The target was a conjugal transfer nickase/helicase domain-containing protein from Yersinia alsatica.

Target sequence: MKRDRHYQQDNGNRKIYVSAEKSRTPITDGIGEHFWQWLLDGCHSGSLAMNTPESRIHFIAGFIFLHSPGIFYQYKSENPSKTIEKPILQKAFERLGRHRRDKGTLYCCYLYKEKAGEGQFKKMSGYLIVTTKLFNHGAIPQDNPLLVIKPNTMI

Starting minibinder sequence: NSPAEKAIAKKLEKRAKKILKRAINLFDRVDSGDYEGAREEYRELRKEYREVRRAVRNSPVKDDKVIKSLLKLIRDVLRDIRKLLRQ

Modelled complex:
């Protein structure tokens, strides 16, 4: 480092610099919040499928699992006036910091066809979100009995 | 934009969204290791994509930004499916 090591040139505490120097483009600043609100509205209204073999949103053990990259493609298909590229959208979601983080940001789940732990399954990567971040009142959907979270020991 | 142009755009948008939904579902299946019938579904989606792209090109709304964005997304998803099918 030569110059300041501490923090990084553009570290997470860049609130002061972002406003004064070169902020991120305005388009990307709001897109993460729009994606979050889309999730919240869709989960509460039922317009987003949940806990089916075709859904990209599943409930397990106090978490919501979001299948990546499919959930971001689904957002773009339902919001075509948002002309953002998928990698920028995904990063904007991650910058919200609302998903569970460990080293590496993606978790692995197996979705079994008939019985958890046995037979055919689909391997999915994605995000875990504590369920109360999207369901802070009312009835929380039941867990998907066919979904198994794989341990992060495979990182 | 006239009411007739808006109606045509809405029809083409709906058609593109249907193709896109099927493409994203196929991508998820193939990405998860389910290749059953995937090559044939991919070919059908490519055919439908070319047909809607032609319909848009021959329409008064060929420059509609929403429709162009949907067509680009369909193309991107189909390209990603093809990459997976080649493995």
């Amino acid at each position: 480092m030569k110059r300041d090591r501490h923090y990084q040139q553009d570290n997470g505490n860049r609130k002061i610099y972002v406003s004064a120097e070169k902020s991120r483009t305005p388009i990307t600043d709001g897109i993460g919040e729009h994606f979050w609100q889309w999730l919240l509205d869709g989960c509460h209204s039922g317009s987003l499928a949940m806990n089916t073999p075709e859904s990209r949103i599943h409930f397990i053990a106090g978490f919501i699992f979001l299948h990546s990259p499919g959930i971001f493609y689904q957002y773009k298909s339902e919001n075509p006036s948002k002309t953002i590229e998928k990698p920028i959208l995904q990063k904007a979601f991650e910058r919200l910091g609302r998903h569970r983080r460990d080293k590496g940001t993606l978790y692995c789940c197996y979705l079994y066809k008939e019985k958890a732990g046995e037979g055919q399954f689909k391997k999915m990567s994605g995000y875990l979100i504590v369920t109360t971040k999207l369901f802070n009142h009312g009835a929380i959907p039941q867990d998907n009995p066919l979904l198994v979270i794989k341990p992060n020991t495979m990182i | 934009n006239s009411p007739a142009e808006k109606a045509i755009a809405k029809k083409l948008e709906k058609r593109a969204k249907k193709i896109l939904k099927r493409a994203i579902n196929l991508f998820d299946r193939v990405d998860s290791g389910d290749y059953e019938g995937a090559r044939e579904e991919y070919r059908e989606l490519r055919k439908e994509y070319r047909e809607v792209r032609r319909a848009v090109r021959n329409s008064p709304v060929k420059d509609d930004k929403v429709i162009k964005s949907l067509l680009k997304l369909i193309r991107d998803v189909l390209r990603d499916i093809r990459k997976l099918l080649r493995q």

Every structure and binding effect that follows was computed, and none was measured.

## Trial 1: Position 79

The first replacement was p.Arg79Lys, in the binder's third helix, where arginine had no stable contact with the target. With this variant, predicted affinity roughly matched that of the reference, meaning the best design so far, here the starting one. Lysine found no steady partner either, which probably made the swap neutral, and it was not kept.

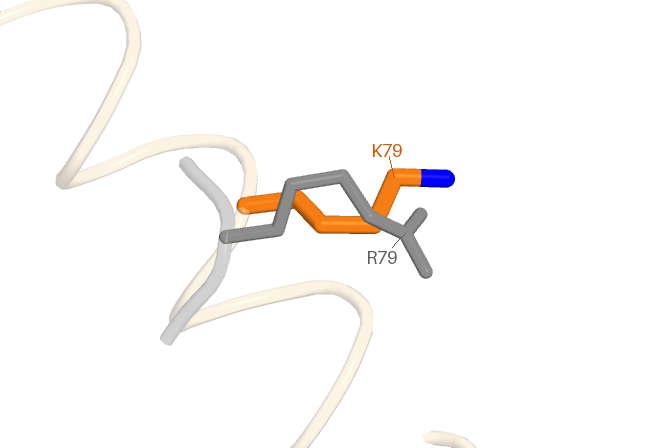
Close-up of p.Arg79Lys, with the old side chain gray and the new one orange; target residues, blue elsewhere, were too distant to draw. Throughout, dashed lines are the polar contacts of just the one model drawn; some don't hold up in repeat predictions, and the text doesn't count them.

## Trial 2: Position 72

Next, p.Lys72Pro replaced a third-helix lysine that formed a salt bridge with target Glu85. Upon this replacement, the complex was predicted to form less readily. No reliable bound arrangement emerged, plausibly because proline both removed the charge and disturbed the helix.

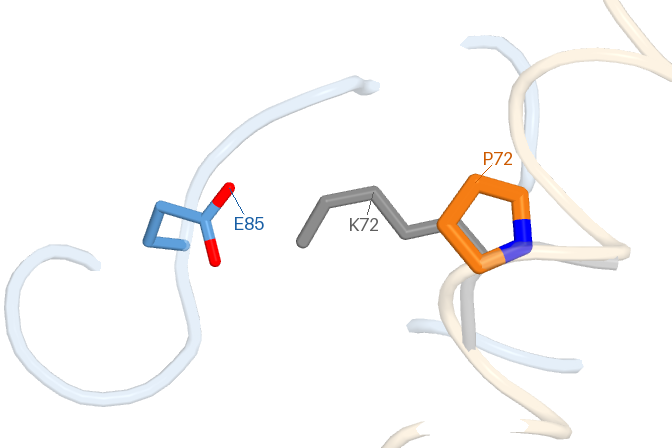
The p.Lys72Pro variant laid onto the reference pose, with target Glu85.

## Trial 3: Position 20

Over in the first helix, p.Leu20Asp changed a leucine that rested against target Ser77. For this variant, predicted affinity declined. Its contacts were uncertain, but a charged carboxylate may have been costly to shield from water in that spot.

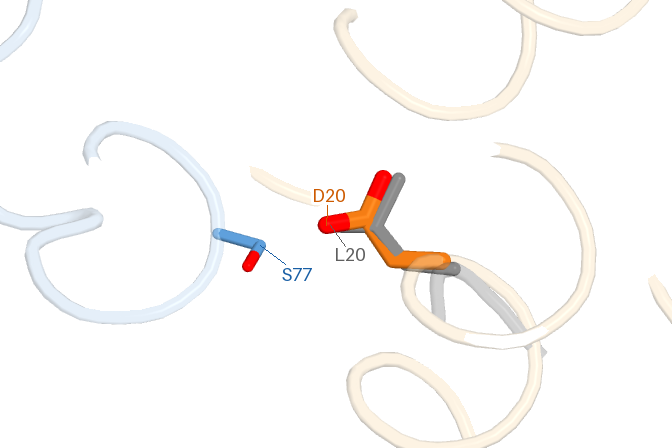
The p.Leu20Asp variant laid onto the reference pose, with target Ser77.

## Trial 4: Positions 70 and 73

Two third-helix replacements came together, p.Leu70Arg and p.Leu73Pro. Binder Leu70 had touched target Pro80, while binder Leu73 lay against target Tyr73, Lys76 and Ser77. The pair weakened predicted binding. The binder could not be placed with confidence; lost hydrophobic packing or a proline-distorted helix could each have been responsible.

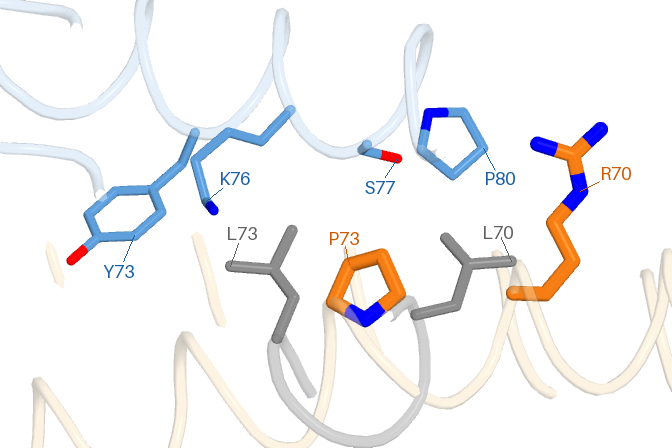
Close-up of p.Leu70Arg and p.Leu73Pro, with target Tyr73, Lys76, Ser77 and Pro80.

## Trial 5: Positions 17 and 73

Here p.Lys17Arg accompanied p.Leu73Phe. The first-helix lysine had only grazed target Ser77 and Pro80, and the leucine had met target Tyr73, Lys76 and Ser77. With both on the binder, computed affinity decreased relative to the reference. The bound geometry was unresolved. Perhaps the aromatic ring fitted poorly, though the arginine could also have mattered.

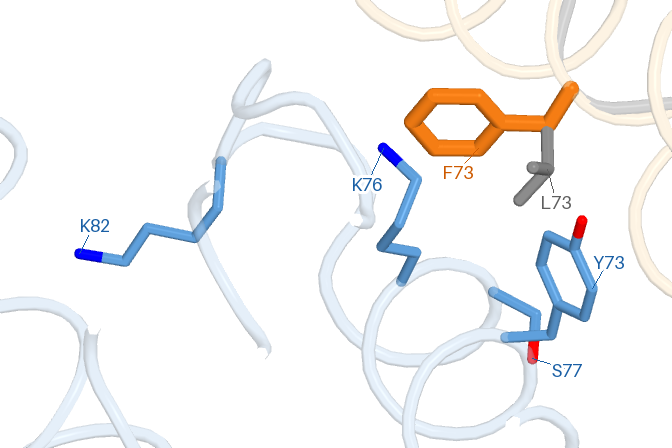
The p.Leu73Phe replacement laid onto the reference pose, with target Tyr73, Lys76, Ser77 and Lys82.

## Trial 6: Positions 27 and 28

Then came p.Phe27Tyr and p.Asp28Glu, neighbours in the first helix. The phenylalanine had leaned on target Pro69 and Tyr73; the aspartate had formed a salt bridge with target Arg56 and touched His67. Upon these replacements, the complex was expected to form less readily. No dependable contacts could be assigned, and an added hydroxyl or a longer acid may have upset a close fit.

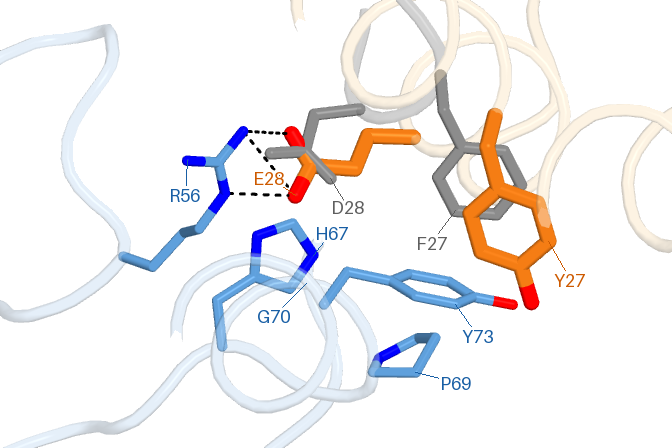
Close-up of p.Phe27Tyr and p.Asp28Glu, with target Arg56, His67, Pro69, Gly70 and Tyr73.

## Trial 7: Positions 24 and 70

The replacements p.Ile24Asn and p.Leu70Ser involved both contacting helices. The isoleucine had sat against target Tyr73, and the leucine against target Pro80. For this variant, modelled affinity declined. Its placement was doubtful, possibly because the polar side chains offered less hydrophobic surface to those rings, although their separate effects were unknown.

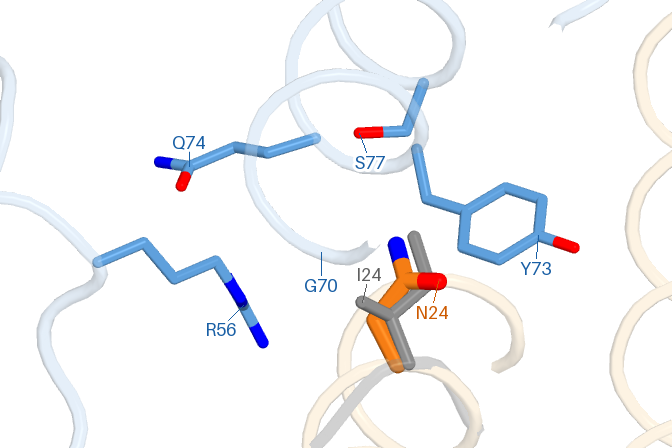
The p.Ile24Asn replacement laid onto the reference pose, with target Arg56, Gly70, Tyr73, Gln74 and Ser77.

## Trial 8: Position 73

On its own, p.Leu73Arg exchanged the leucine beside target Tyr73, Lys76 and Ser77 for a long, charged residue. It weakened predicted binding. No trustworthy pose resulted. Losing leucine's fit was a likely cause, perhaps compounded by a positive charge near target Lys76.

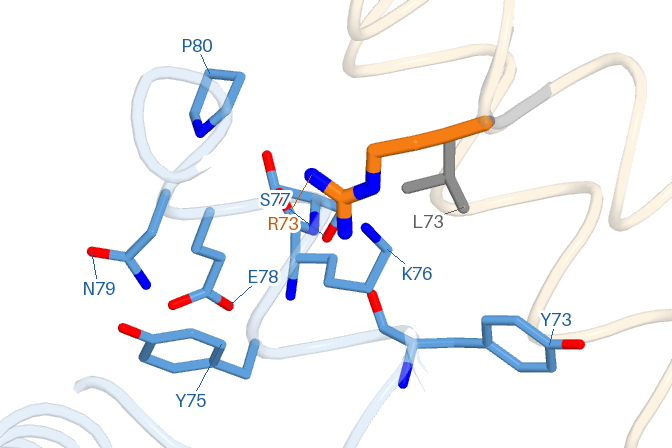
The p.Leu73Arg variant laid onto the reference pose, with target residues including Tyr73, Lys76 and Ser77.

## Trial 9: Positions 25 and 73

Now p.Asn25Arg was paired with p.Leu73Phe. The first-helix asparagine had hydrogen-bonded to target Arg56, and the leucine had contacted target Tyr73, Lys76 and Ser77. With this variant, predicted affinity fell below that of the reference. The new contacts remained unclear. Repulsion between arginines was plausible, as was a poorly fitting phenylalanine, but neither replacement was isolated.

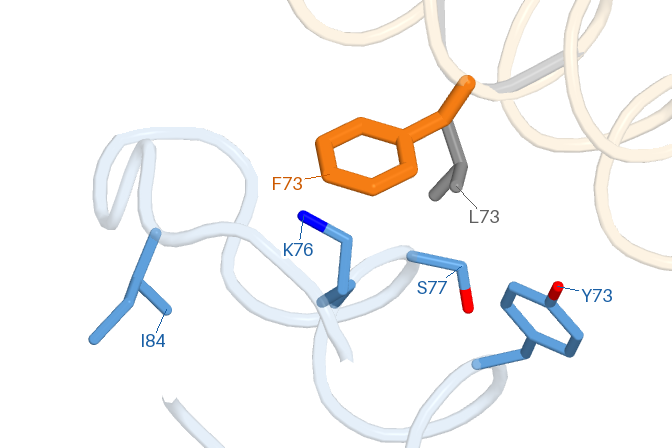
The p.Leu73Phe replacement laid onto the reference pose, with target Tyr73, Lys76, Ser77 and Ile84.

## Trial 10: Position 73

With p.Leu73Met, the side chain facing target Tyr73, Lys76 and Ser77 stayed hydrophobic but lost its branch. Upon this replacement, the complex was predicted to form less readily. It had no convincing bound structure. Alongside the other variants here, this suggested that leucine's shape mattered beyond its greasiness. The starting design was still the reference.

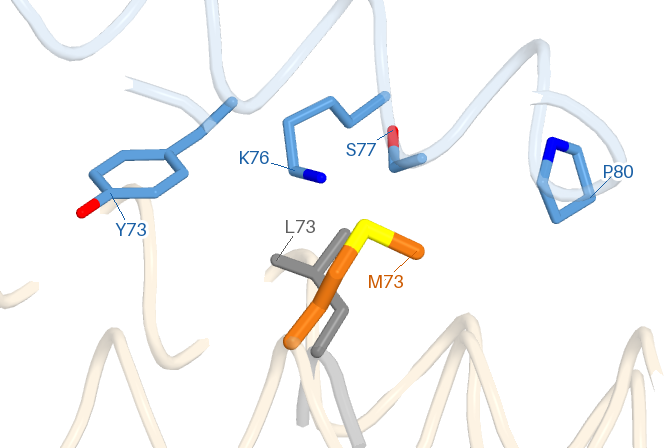
Close-up of p.Leu73Met, with target Tyr73, Lys76, Ser77 and Pro80.

## Trial 11: Positions 4 and 20

Back in the first helix, p.Ala4Lys came with p.Leu20Ser. The alanine had no lasting target contact, and the leucine had rested against target Ser77. Together they greatly strengthened predicted binding, and both entered the new reference. Binder Ser20 hydrogen-bonded to target Ser77, while binder Lys4 found no steady partner. A small, uncharged residue may have suited position 20 better than leucine or aspartate, but the credit belonged to the pair.

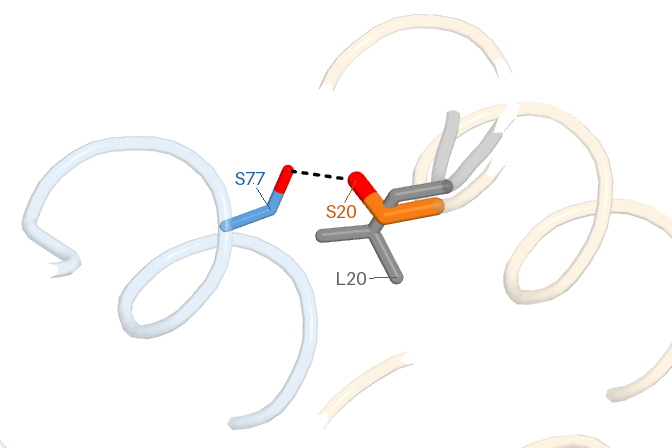
Close-up of p.Leu20Ser, with target Ser77.

## Trial 12: Positions 21 and 27

On that background came p.Lys21Met and p.Phe27Trp, both in the first helix. The lysine had just brushed target Ser77, and the phenylalanine had leaned on target Pro69 and Tyr73. With this variant, computed affinity dropped far below that of the reference. The binder's position became uncertain. As with tyrosine earlier, a larger aromatic might have fitted badly, though neither was tried alone.

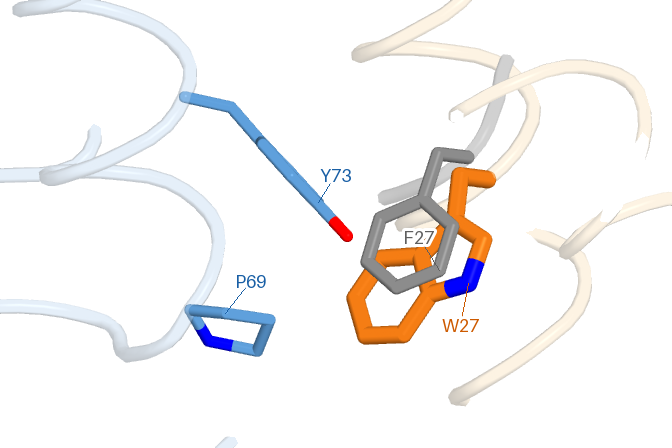
Close-up of p.Phe27Trp, with target Pro69 and Tyr73.

## Trial 13: Position 21

Next, p.Lys21Asp reversed the charge of that same lysine at the edge of target Ser77. With this variant on the binder, predicted affinity increased, and it became the reference. Binder Asp21 hydrogen-bonded to target Ser77, and binder Lys17 now settled against target Ser77 and Glu78. The short carboxylate probably offered the serine a well-placed acceptor, and may also have oriented Lys17, one helical turn away.

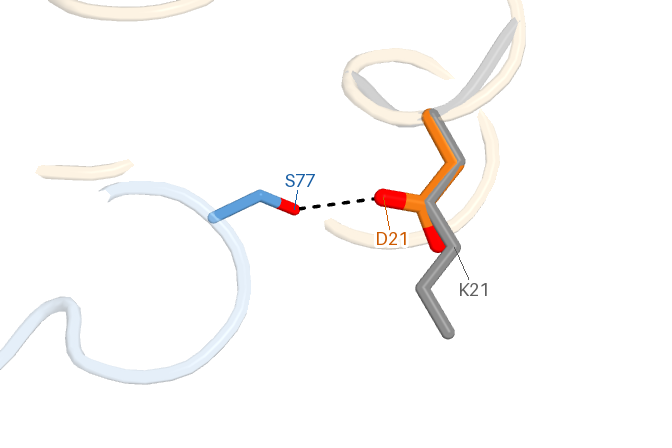
Close-up of p.Lys21Asp, with target Ser77.

## Trial 14: Position 76

In the third helix, p.Asp76Gly removed a negative charge lying near another, on target Glu85. Upon this replacement, the complex was predicted to form far less readily. Glycine made no consistent target contact, so the contacts did not explain the loss. Its flexibility may have destabilized the helix, outweighing any relief from repulsion.

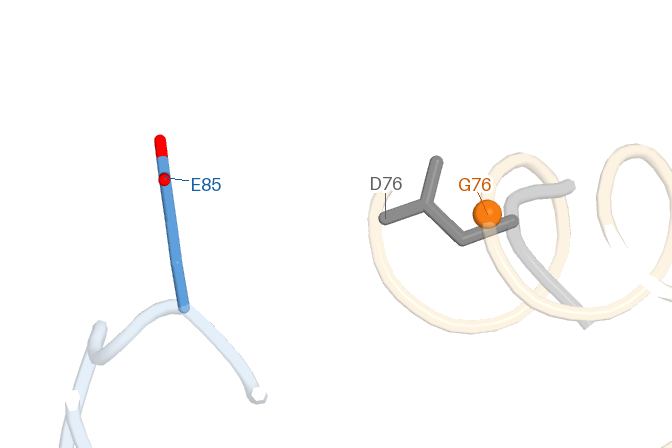
Close-up of p.Asp76Gly, with target Glu85.

## Trial 15: Position 17

Another charge reversal, p.Lys17Glu, changed the first-helix lysine lying against target Ser77 and Glu78. For this variant, modelled affinity declined sharply. The glutamate merely skimmed target Ser77 and lost the contact with Glu78, plausibly because the two acids repelled each other. The reference kept its lysine.

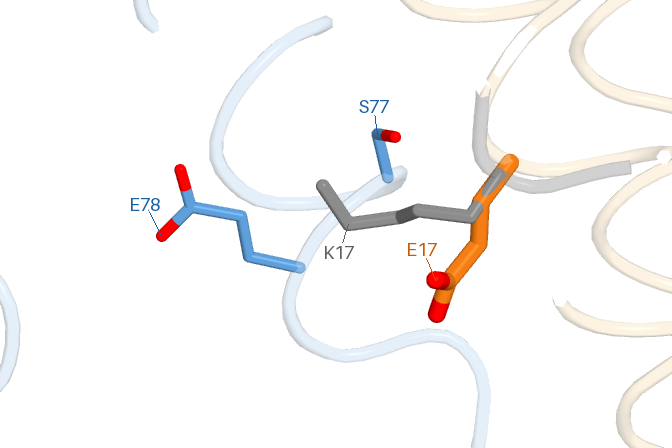
Close-up of p.Lys17Glu, with target Ser77 and Glu78.

## Trial 16: Position 20

Then p.Ser20Ala removed the hydroxyl from the first-helix serine that hydrogen-bonded to target Ser77. This strengthened predicted binding and was carried forward. Alanine made only faint contact with target Ser77, and binder Lys17 no longer rested on that residue, so the contacts did not account for the gain. Alanine's preference for helices may have helped. Across everything tried at position 20, being small and uncharged seemed more important than hydrogen bonding.

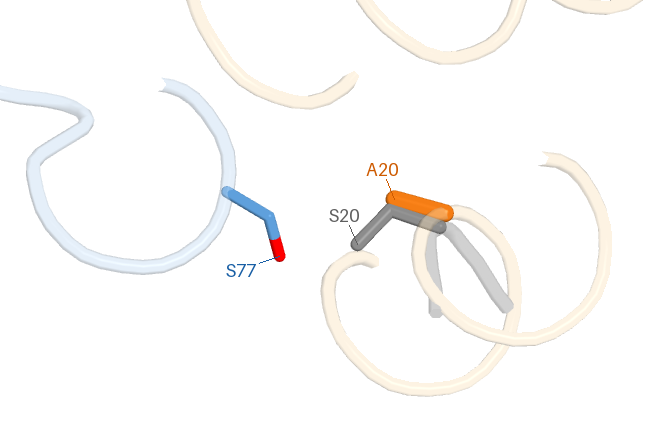
Close-up of p.Ser20Ala, with target Ser77.

## What the predictions favored

That left us with the best design overall, carrying p.Ala4Lys, p.Leu20Ala and p.Lys21Asp relative to the start. Its predicted binding was far better than the starting design's, and its interface was modelled with confidence.

Final sequence: NSPKEKAIAKKLEKRAKKIADRAINLFDRVDSGDYEGAREEYRELRKEYREVRRAVRNSPVKDDKVIKSLLKLIRDVLRDIRKLLRQ

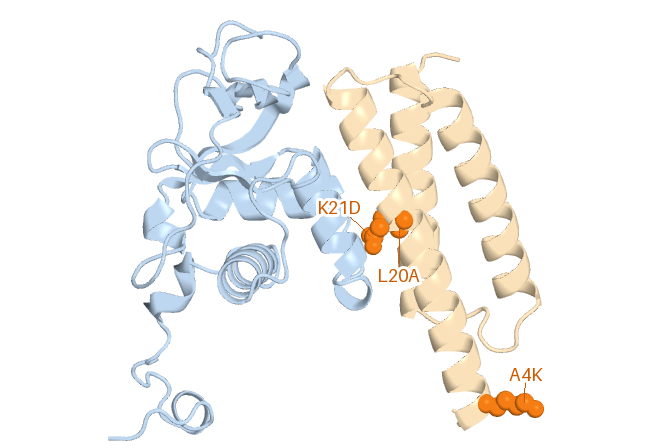
The whole final complex, with the target pale blue, the binder pale orange and the side chains that differed from the start as orange spheres.

So what did this target want? Around its Ser77 and Glu78, the predictions favored a binder with a small, uncharged residue at 20, an aspartate accepting a hydrogen bond at 21, and lysine over glutamate at 17.

Around target Pro69, Tyr73 and Pro80, they favored keeping the binder's hydrophobic Ile24, Phe27, Leu70 and Leu73. The evidence was clearest for Leu73, since the others changed only in pairs. They also favored binder Lys72 opposite target Glu85, and binder Asn25 and Asp28 opposite target Arg56, although proline or paired replacements clouded those tests. Binder Ser32, Lys65, Val66, Ser69, Val77 and Asp80 made further contacts but were never varied.

Finally, the predictions argued against proline or glycine at the third-helix sites tried, against acids at binder positions 17 and 20, and, more tentatively, against larger aromatics at 27 or polar residues at 24 and 70.